# Side-chain replacements in a nanobody against a bacterial CPCC domain protein

The target was a bacterial cysteine-rich CPCC domain-containing protein.

Target sequence: MGNTKLCCACAAPLTPDFVGPNPNCCRHCTDEQGNVRPRETIQAGLAQWFRTWQPNLDDETAMVRAEHYMKAMPHWA

Starting nanobody, numbered sequentially along the chain: QVQLQESGGGLVQAGGSLRLSCAASGSISSFIFIDWDRQAPGKQRELVATIYSDGQLHYADSVKGRFTISRDNAKNTVYLQMNSLKPEDTAVYYCNAFRPSYDSFGKNYWGQGTQVTVSS

Computed backbone of the complex, before any changes:
């Protein structure tokens, strides 16, 4: 547990597996220069991730869930 | 770690009503959404209803107009009011809650389930 910093865009823990070129954001949410990817790109990735948890979740519902997840993040607030 | 406990299930005649409760051992305000799912014998688990942290609601088409999800943050409890019950609503009902986690993007928490049986 402890003092693990969280990605400002998606709340992934910034452990060695997730760190990238931006000290505040994970490598999945940033490009090679450390810029946060477009909102829609991150939303689509999160929506796909939600669908891996709930096989009968349709695309529209998954995108709404991703939107709610992102609104809770400092970068998107 | 948050634990979820469902209650309120039982046997009821078609046309009747039940109210399910999902009590959390910690604050439910930290969850991005809370779902009620159900699973009937021999079928896949299906989403029934969702309440989001901002109060937005979602219902499966099969229960719209008959079921209502709500919450009481002070009691850390989510409810499912089920009216006009039909035999096809017979299933084990699970609550599940989702919030950010240190492991990945987030973590689901599941209850043990409560049986609802609707007889004709």
């Amino acid at each position: 547990m402890g003092n693990t910093k969280l990605c400002c865009a998606c709340a992934a823990p910034l452990t060695p597996d997730f760190v990238g070129p931006n000290p505040n954001c994970c490598r999945h949410c940033t490009d090679e220069q450390g810029n946060v990817r477009p909102r829609e790109t991150i939303q689509a990735g999160l929506a796909q991730w939600f669908r891996t948890w709930q096989p009968n979740l349709d695309d529209e519902t998954a995108m709404v869930r991703a939107e709610h997840y992102m609104k809770a993040m400092p970068h998107w607030a | 770690q948050v634990q979820l406990q469902e209650s309120g299930g039982g046997l009821v005649q078609a046309g009747g009503s039940l109210r399910l409760s999902c009590a959390a051992s910690g604050s439910i305000s930290s969850f991005i959404f809370i779902d009620w799912d159900r699973q009937a014998p021999g079928k896949q688990r299906e989403l029934v209803a969702t309440i989001y942290s901002d109060g937005q609601l979602h219902y499966a088409d099969s229960v719209k107009g008959r079921f209502t999800i709500s919450r009481d943050n002070a009691k850390n409890t989510v409810y499912l009011q089920m009216n006009s019950l039909k035999p096809e609503d017979t299933a084990v009902y699970y609550c599940n809650a989702f919030r950010p986690s240190y492991d990945s993007f987030g973590k689901n928490y599941w209850g043990q389930g409560t049986q609802v049986t609707v007889s004709s």

Every structure and binding outcome described here came from computation rather than experiment.

## 1. F105W

When F105W was introduced into the starting design, predicted binding held steady. Phe105, in the binder's CDR3, had packed against the target's Cys10, Ala12, Leu46 and Trp49. Tryptophan kept these contacts and formed a hydrogen bond to the Cys10 backbone, but lost a backbone hydrogen bond to the target's Tyr69. The exchange was apparently even, and phenylalanine stayed.

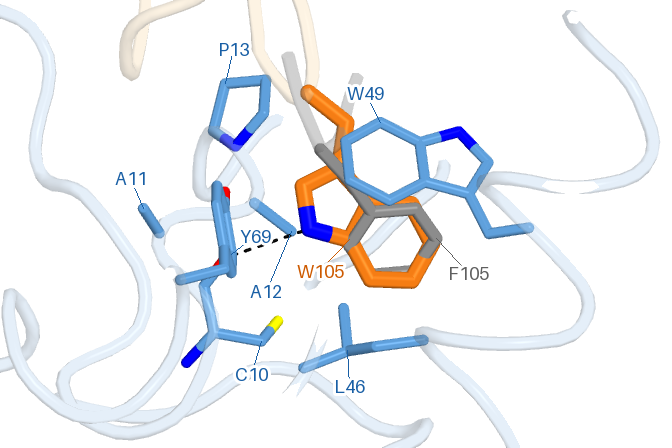
F105W near target Cys10, Ala12, Leu46, Trp49 and Tyr69, with the old side chain gray, the new one orange and target residues blue. Dashes in these pictures mark polar contacts in a single prediction; some don't hold up in repeat predictions, and the text doesn't count them.

## 2. I32D and D103E

With I32D and D103E in place, predicted binding fell. Ile32 in CDR1 had rested on the target's His68 and Tyr69, while Asp103 in CDR3 only grazed its Pro13. Neither new residue could be placed reliably. A carboxylate may have suited those rings poorly, although its effect was not isolated. Both replacements were dropped.

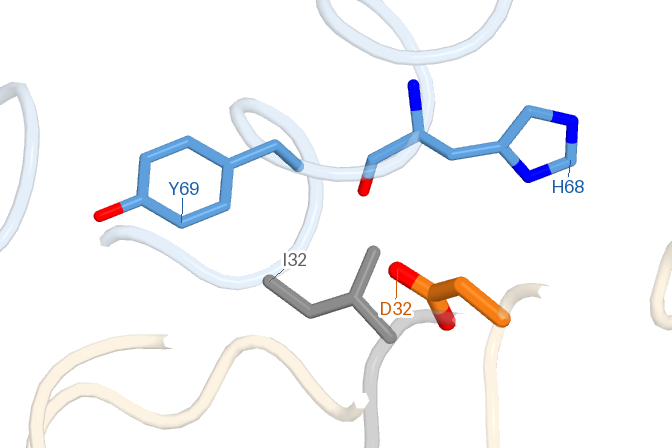
I32D beside target His68 and Tyr69.

## 3. Y52R and S104T

Under Y52R and S104T together, predicted binding suffered. Tyr52 in CDR2 had lain against the target's Val64, Arg65 and His68, and Ser104 in CDR3 brushed its Ala11 and Pro13. The new residues' positions were uncertain. Repulsion from Arg65 and crowding by threonine were both conceivable, and neither replacement was kept.

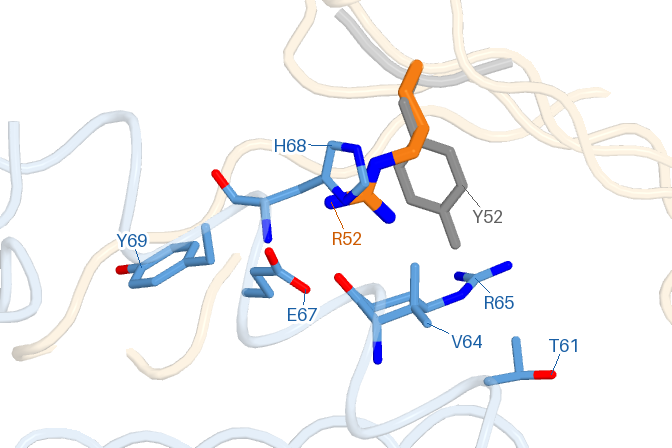
Y52R, overlaid on the earlier pose, near target Val64, Arg65 and His68.

## 4. D103I

The D103I variant was predicted to engage the target about as strongly as the starting design, still the best so far. Isoleucine, like aspartate, made only glancing contact with the target's Pro13, so its hydrophobic surface probably found little to cover. Aspartate remained.

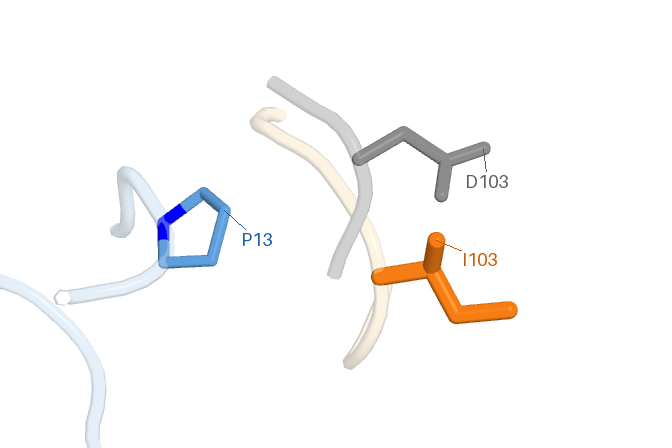
D103I beside target Pro13.

## 5. D103K

When D103K was introduced, predicted binding held steady. Aspartate had skimmed the target's Pro13, and lysine could not be located with confidence. Tolerance of a charge reversal suggested that this position contributed little. The variant was set aside.

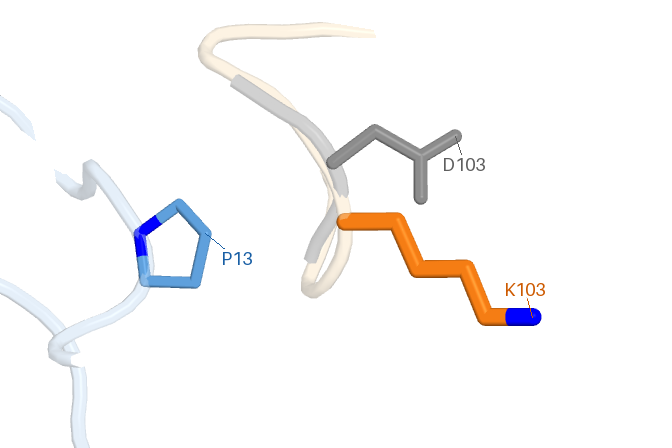
D103K beside target Pro13.

## 6. Y102E

With Y102E in place, predicted binding rose. Tyr102 in CDR3 had packed against the target's Leu6, whereas glutamate only brushed Thr4 and Leu6. The binder's framework residue Asp37 also lost a hydrogen bond to the target's Gln54. These contacts did not explain the gain, but the variant became the best design so far.

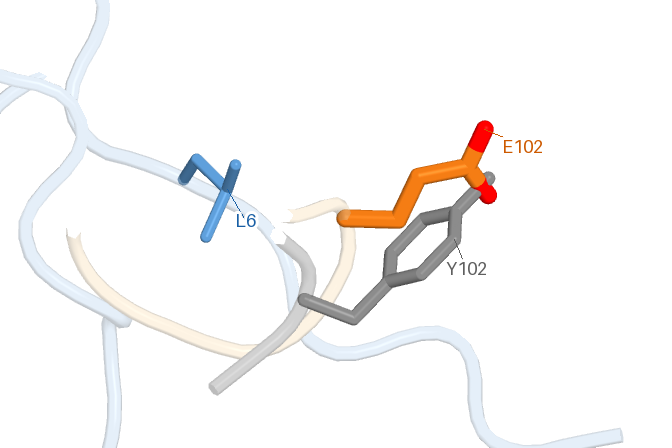
Y102E near target Leu6, with the old binder overlaid on the new pose.

## 7. N108M

Under N108M, predicted binding was essentially unaffected. Methionine lay against the target's Trp53, as Asn108 of CDR3 had done. Elsewhere, binder Gln44 gained contact with target Asn56, while binder Ile32, Arg45 and His58 lost contacts with target Ala72, Trp53 and Thr61, respectively. The more hydrophobic side chain brought no net advantage and was not retained.

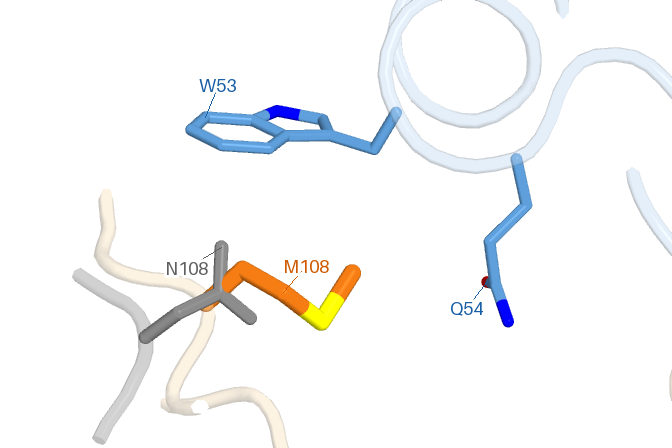
N108M beside target Trp53 and Gln54.

## 8. S53N

The S53N variant was predicted to bind about as strongly as the best design so far. Ser53 in CDR2 had no consistent partner on the target. Asparagine just reached the target's His68, but the binder's Gln56 lost its hydrogen bond and packing with that residue, perhaps offsetting any benefit. Serine stayed.

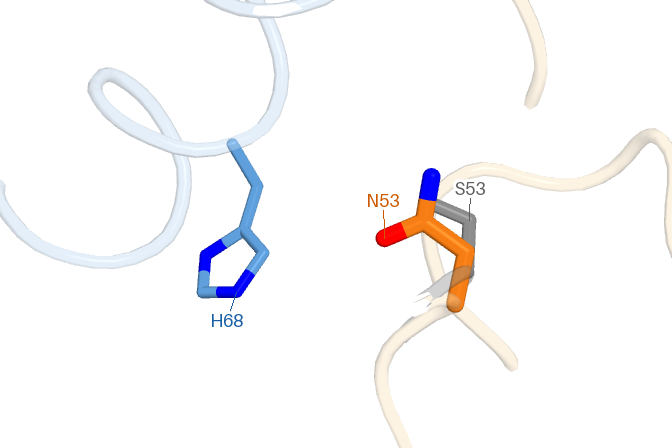
S53N beside target His68.

## 9. D35Y and Y52T

When D35Y and Y52T were introduced, predicted binding declined sharply. Asp35 in CDR1 had formed a hydrogen bond with the target's Gln54 and a salt bridge with its Arg65. The binder's Tyr52 had hydrogen-bonded to Arg65 and packed against it and His68. Neither new residue had a dependable placement. Removing two partners of Arg65 plausibly caused the loss, though the blame could not be divided. Both replacements were discarded.

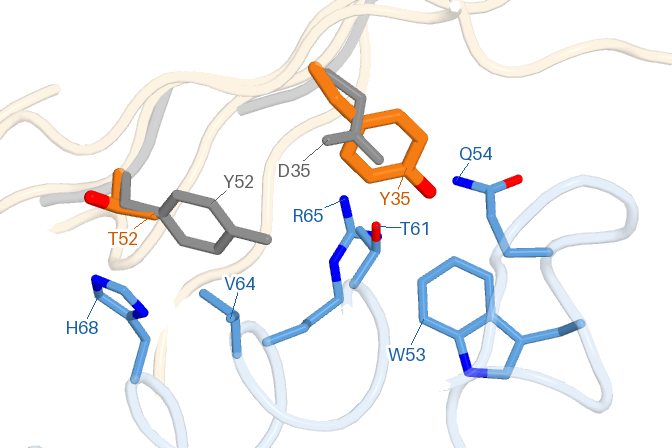
D35Y and Y52T, overlaid on the earlier pose, near target Gln54, Arg65 and His68.

## 10. I32L and D35F

With I32L and D35F in place, predicted binding fell steeply. The binder's Ile32 had contacted the target's His68, Tyr69 and Ala72, and the model left both new residues unresolved. Leucine preserved hydrophobic character, but phenylalanine could not reproduce Asp35's polar bonds to the target's Gln54 and Arg65. Losing that carboxylate was the likelier cause, although it was never tested alone. The pair was dropped.

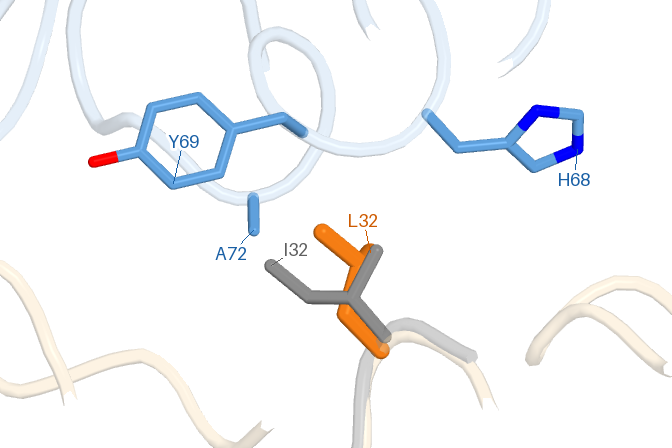
I32L, overlaid on the earlier pose, near target His68, Tyr69 and Ala72.

## 11. D103F and F105L

Under D103F and F105L, predicted binding was much the same. The binder's Phe103 grazed the target's Leu6 as well as Pro13. Leu105 preserved packing on the target's Cys10, Ala12 and Trp49, adding Ala11 and a backbone hydrogen bond to Tyr69. However, binder Asp35 and Gln56 lost their hydrogen bonds to target Gln54 and His68. Position 105 seemed to accept several hydrophobic shapes, but neither replacement was carried forward.

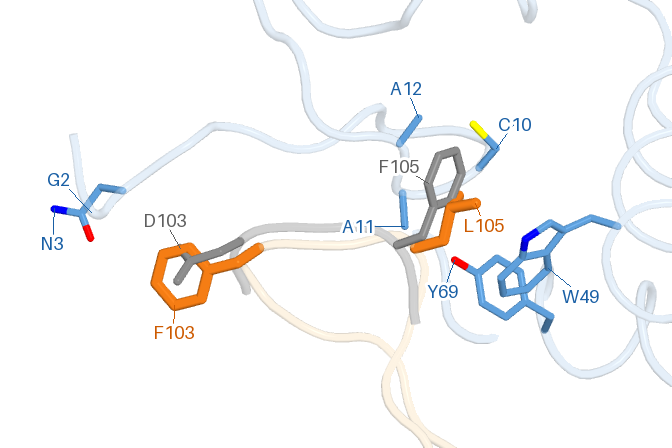
D103F and F105L near target Cys10, Ala11, Ala12, Trp49 and Tyr69.

## 12. P100L and D103R

The variant carrying P100L and D103R was predicted to engage the target more strongly than the best design so far. Pro100 in CDR3 had scarcely reached the target's Met73, whereas leucine packed against Tyr69, Ala72 and Met73. The binder's Arg103 only skimmed the target's Leu6 and Pro13. Covering a hydrophobic patch offered the more obvious explanation, although the two effects were not separated. Both replacements joined Y102E in the best design so far.

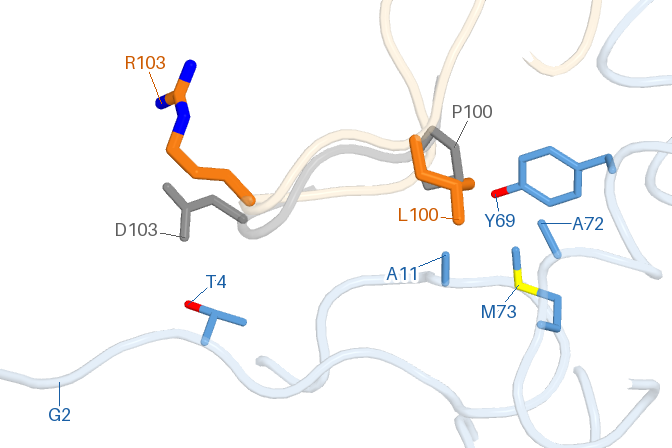
P100L and D103R near target Thr4, Tyr69, Ala72 and Met73.

## 13. L100R

When L100R was introduced, predicted binding declined markedly. Arginine kept contact with the target's Tyr69 but gave up Ala72 and Met73. Binder Phe105 also lost its packing on target Pro13 and Phe18, as did binder Arg45 on target Pro55. The nonpolar patch appeared to suit leucine much better than a long, charged side chain, and leucine was retained.

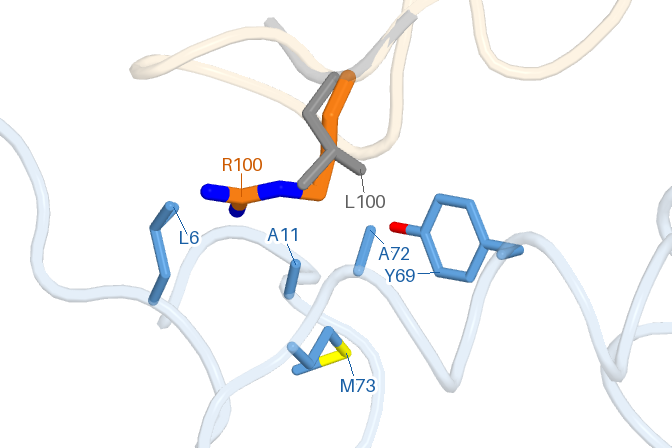
L100R near target Tyr69, Ala72 and Met73.

## 14. Y52D

With Y52D in place, predicted binding fell heavily. The binder's tyrosine had spanned the target's Val64, Arg65 and His68, and no reliable position emerged for aspartate. Although an acid might seem a natural partner for Arg65, the ring's broad packing surface probably mattered more, consistent with both earlier variants that removed it. Tyrosine stayed.

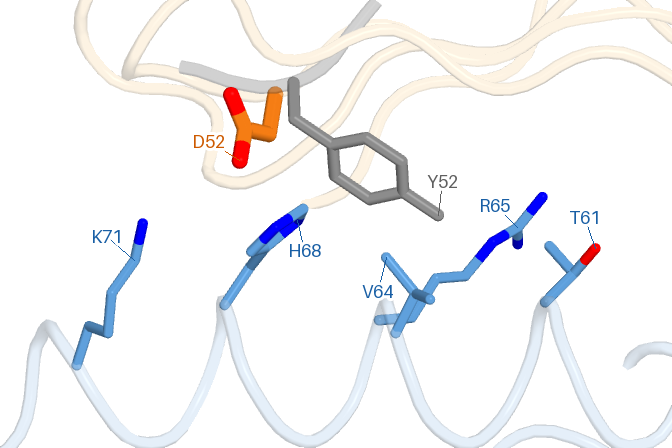
Y52D near target Val64, Arg65 and His68.

## 15. S104G

Under S104G, predicted binding improved greatly. The binder's Ser104 had packed against the target's Pro13, whereas glycine lightly touched Leu6, Ala11 and Pro13. These sparse contacts did not account for so large a gain. Glycine permits backbone angles that other residues disfavor, and it may have let CDR3 settle more comfortably against the target. This variant became the best design so far.

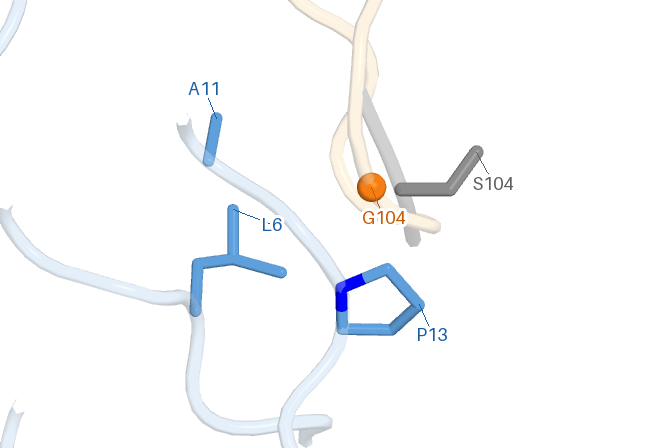
S104G near target Leu6, Ala11 and Pro13.

## 16. F33E

The F33E variant was predicted to bind far less strongly than the best design so far. Phe33 in CDR1 had packed against the target's Phe50 and Arg65. Glutamate formed a salt bridge with Arg65 but abandoned Phe50, while the binder's Thr50 and Tyr52 lost a hydrogen bond and packing, respectively, with Arg65. Binder Arg45 also left target Pro55, although binder Leu47 and Phe98 gained contacts with target Thr61 and Arg65. The added ion pair apparently could not repay the lost aromatic contact and the disturbed network, so phenylalanine remained.

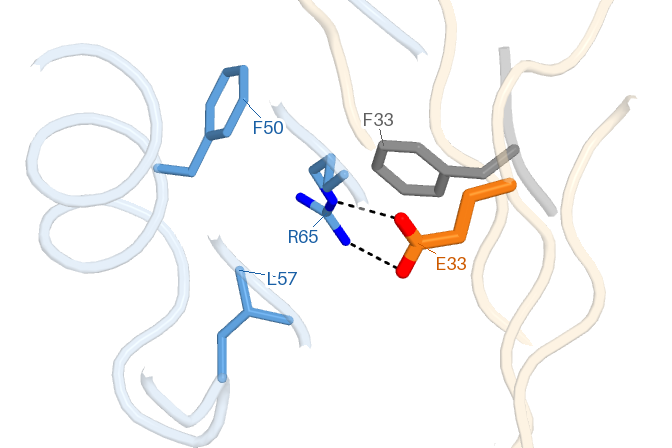
F33E near target Phe50, Leu57 and Arg65.

## 17. N108V

When N108V was introduced, predicted binding declined. Valine still packed against the target's Trp53, but the binder's Arg45 lost contact with the target's Pro55. Since methionine had been tolerated here, valine's branching close to the backbone was a more plausible cause than its hydrophobicity. Asparagine was kept.

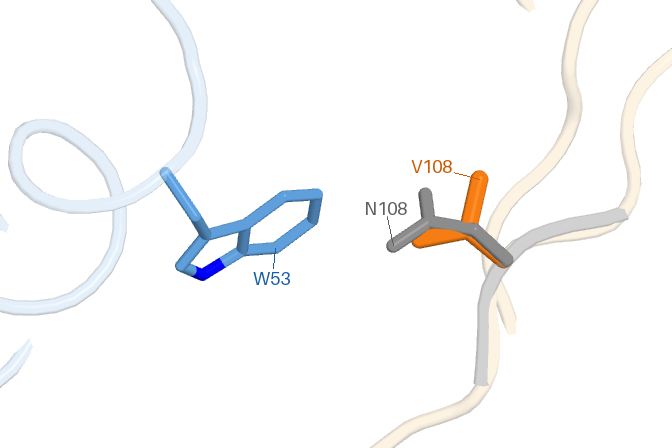
N108V beside target Trp53.

## The final design

The best design overall was variant 15, carrying P100L, Y102E, D103R and S104G. Its interface was modelled with confidence, and its predicted binding far exceeded that of the starting nanobody.

Final sequence: QVQLQESGGGLVQAGGSLRLSCAASGSISSFIFIDWDRQAPGKQRELVATIYSDGQLHYADSVKGRFTISRDNAKNTVYLQMNSLKPEDTAVYYCNAFRLSERGFGKNYWGQGTQVTVSS

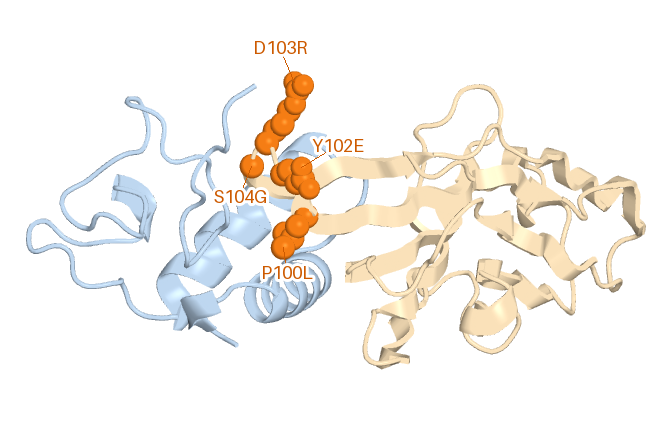
The final complex, with the target pale blue, the binder pale orange and side chains that differ from the start as orange spheres.

## What the target asked of a binder

Around the target's Arg65 and His68, the predictions favored aromatic packing combined with specific polar partners. The binder's Phe33 and Tyr52 supplied the rings, Asp35 and Thr50 bonded to Arg65, and Ile32 covered His68 and Tyr69. Binder Asp54 paired with target His68 and Lys71, and binder Phe98 lay against target Trp49, Phe50, Trp53 and Tyr69, though Thr50, Asp54 and Phe98 were never varied.

In CDR3, the predictions favored leucine at 100 for the target's Tyr69, Ala72 and Met73, glutamate over tyrosine at 102, and glycine at 104. Position 105 accepted several sizeable hydrophobic side chains against the target's Ala12 and Trp49, while 103 tolerated varied chemistry.

The predictions argued against acids in place of the binder's rings at 33 and 52, arginine at 100 and valine at 108. With less certainty, because these replacements came in pairs, they also discouraged an acid at 32 and bulky aromatics in place of Asp35.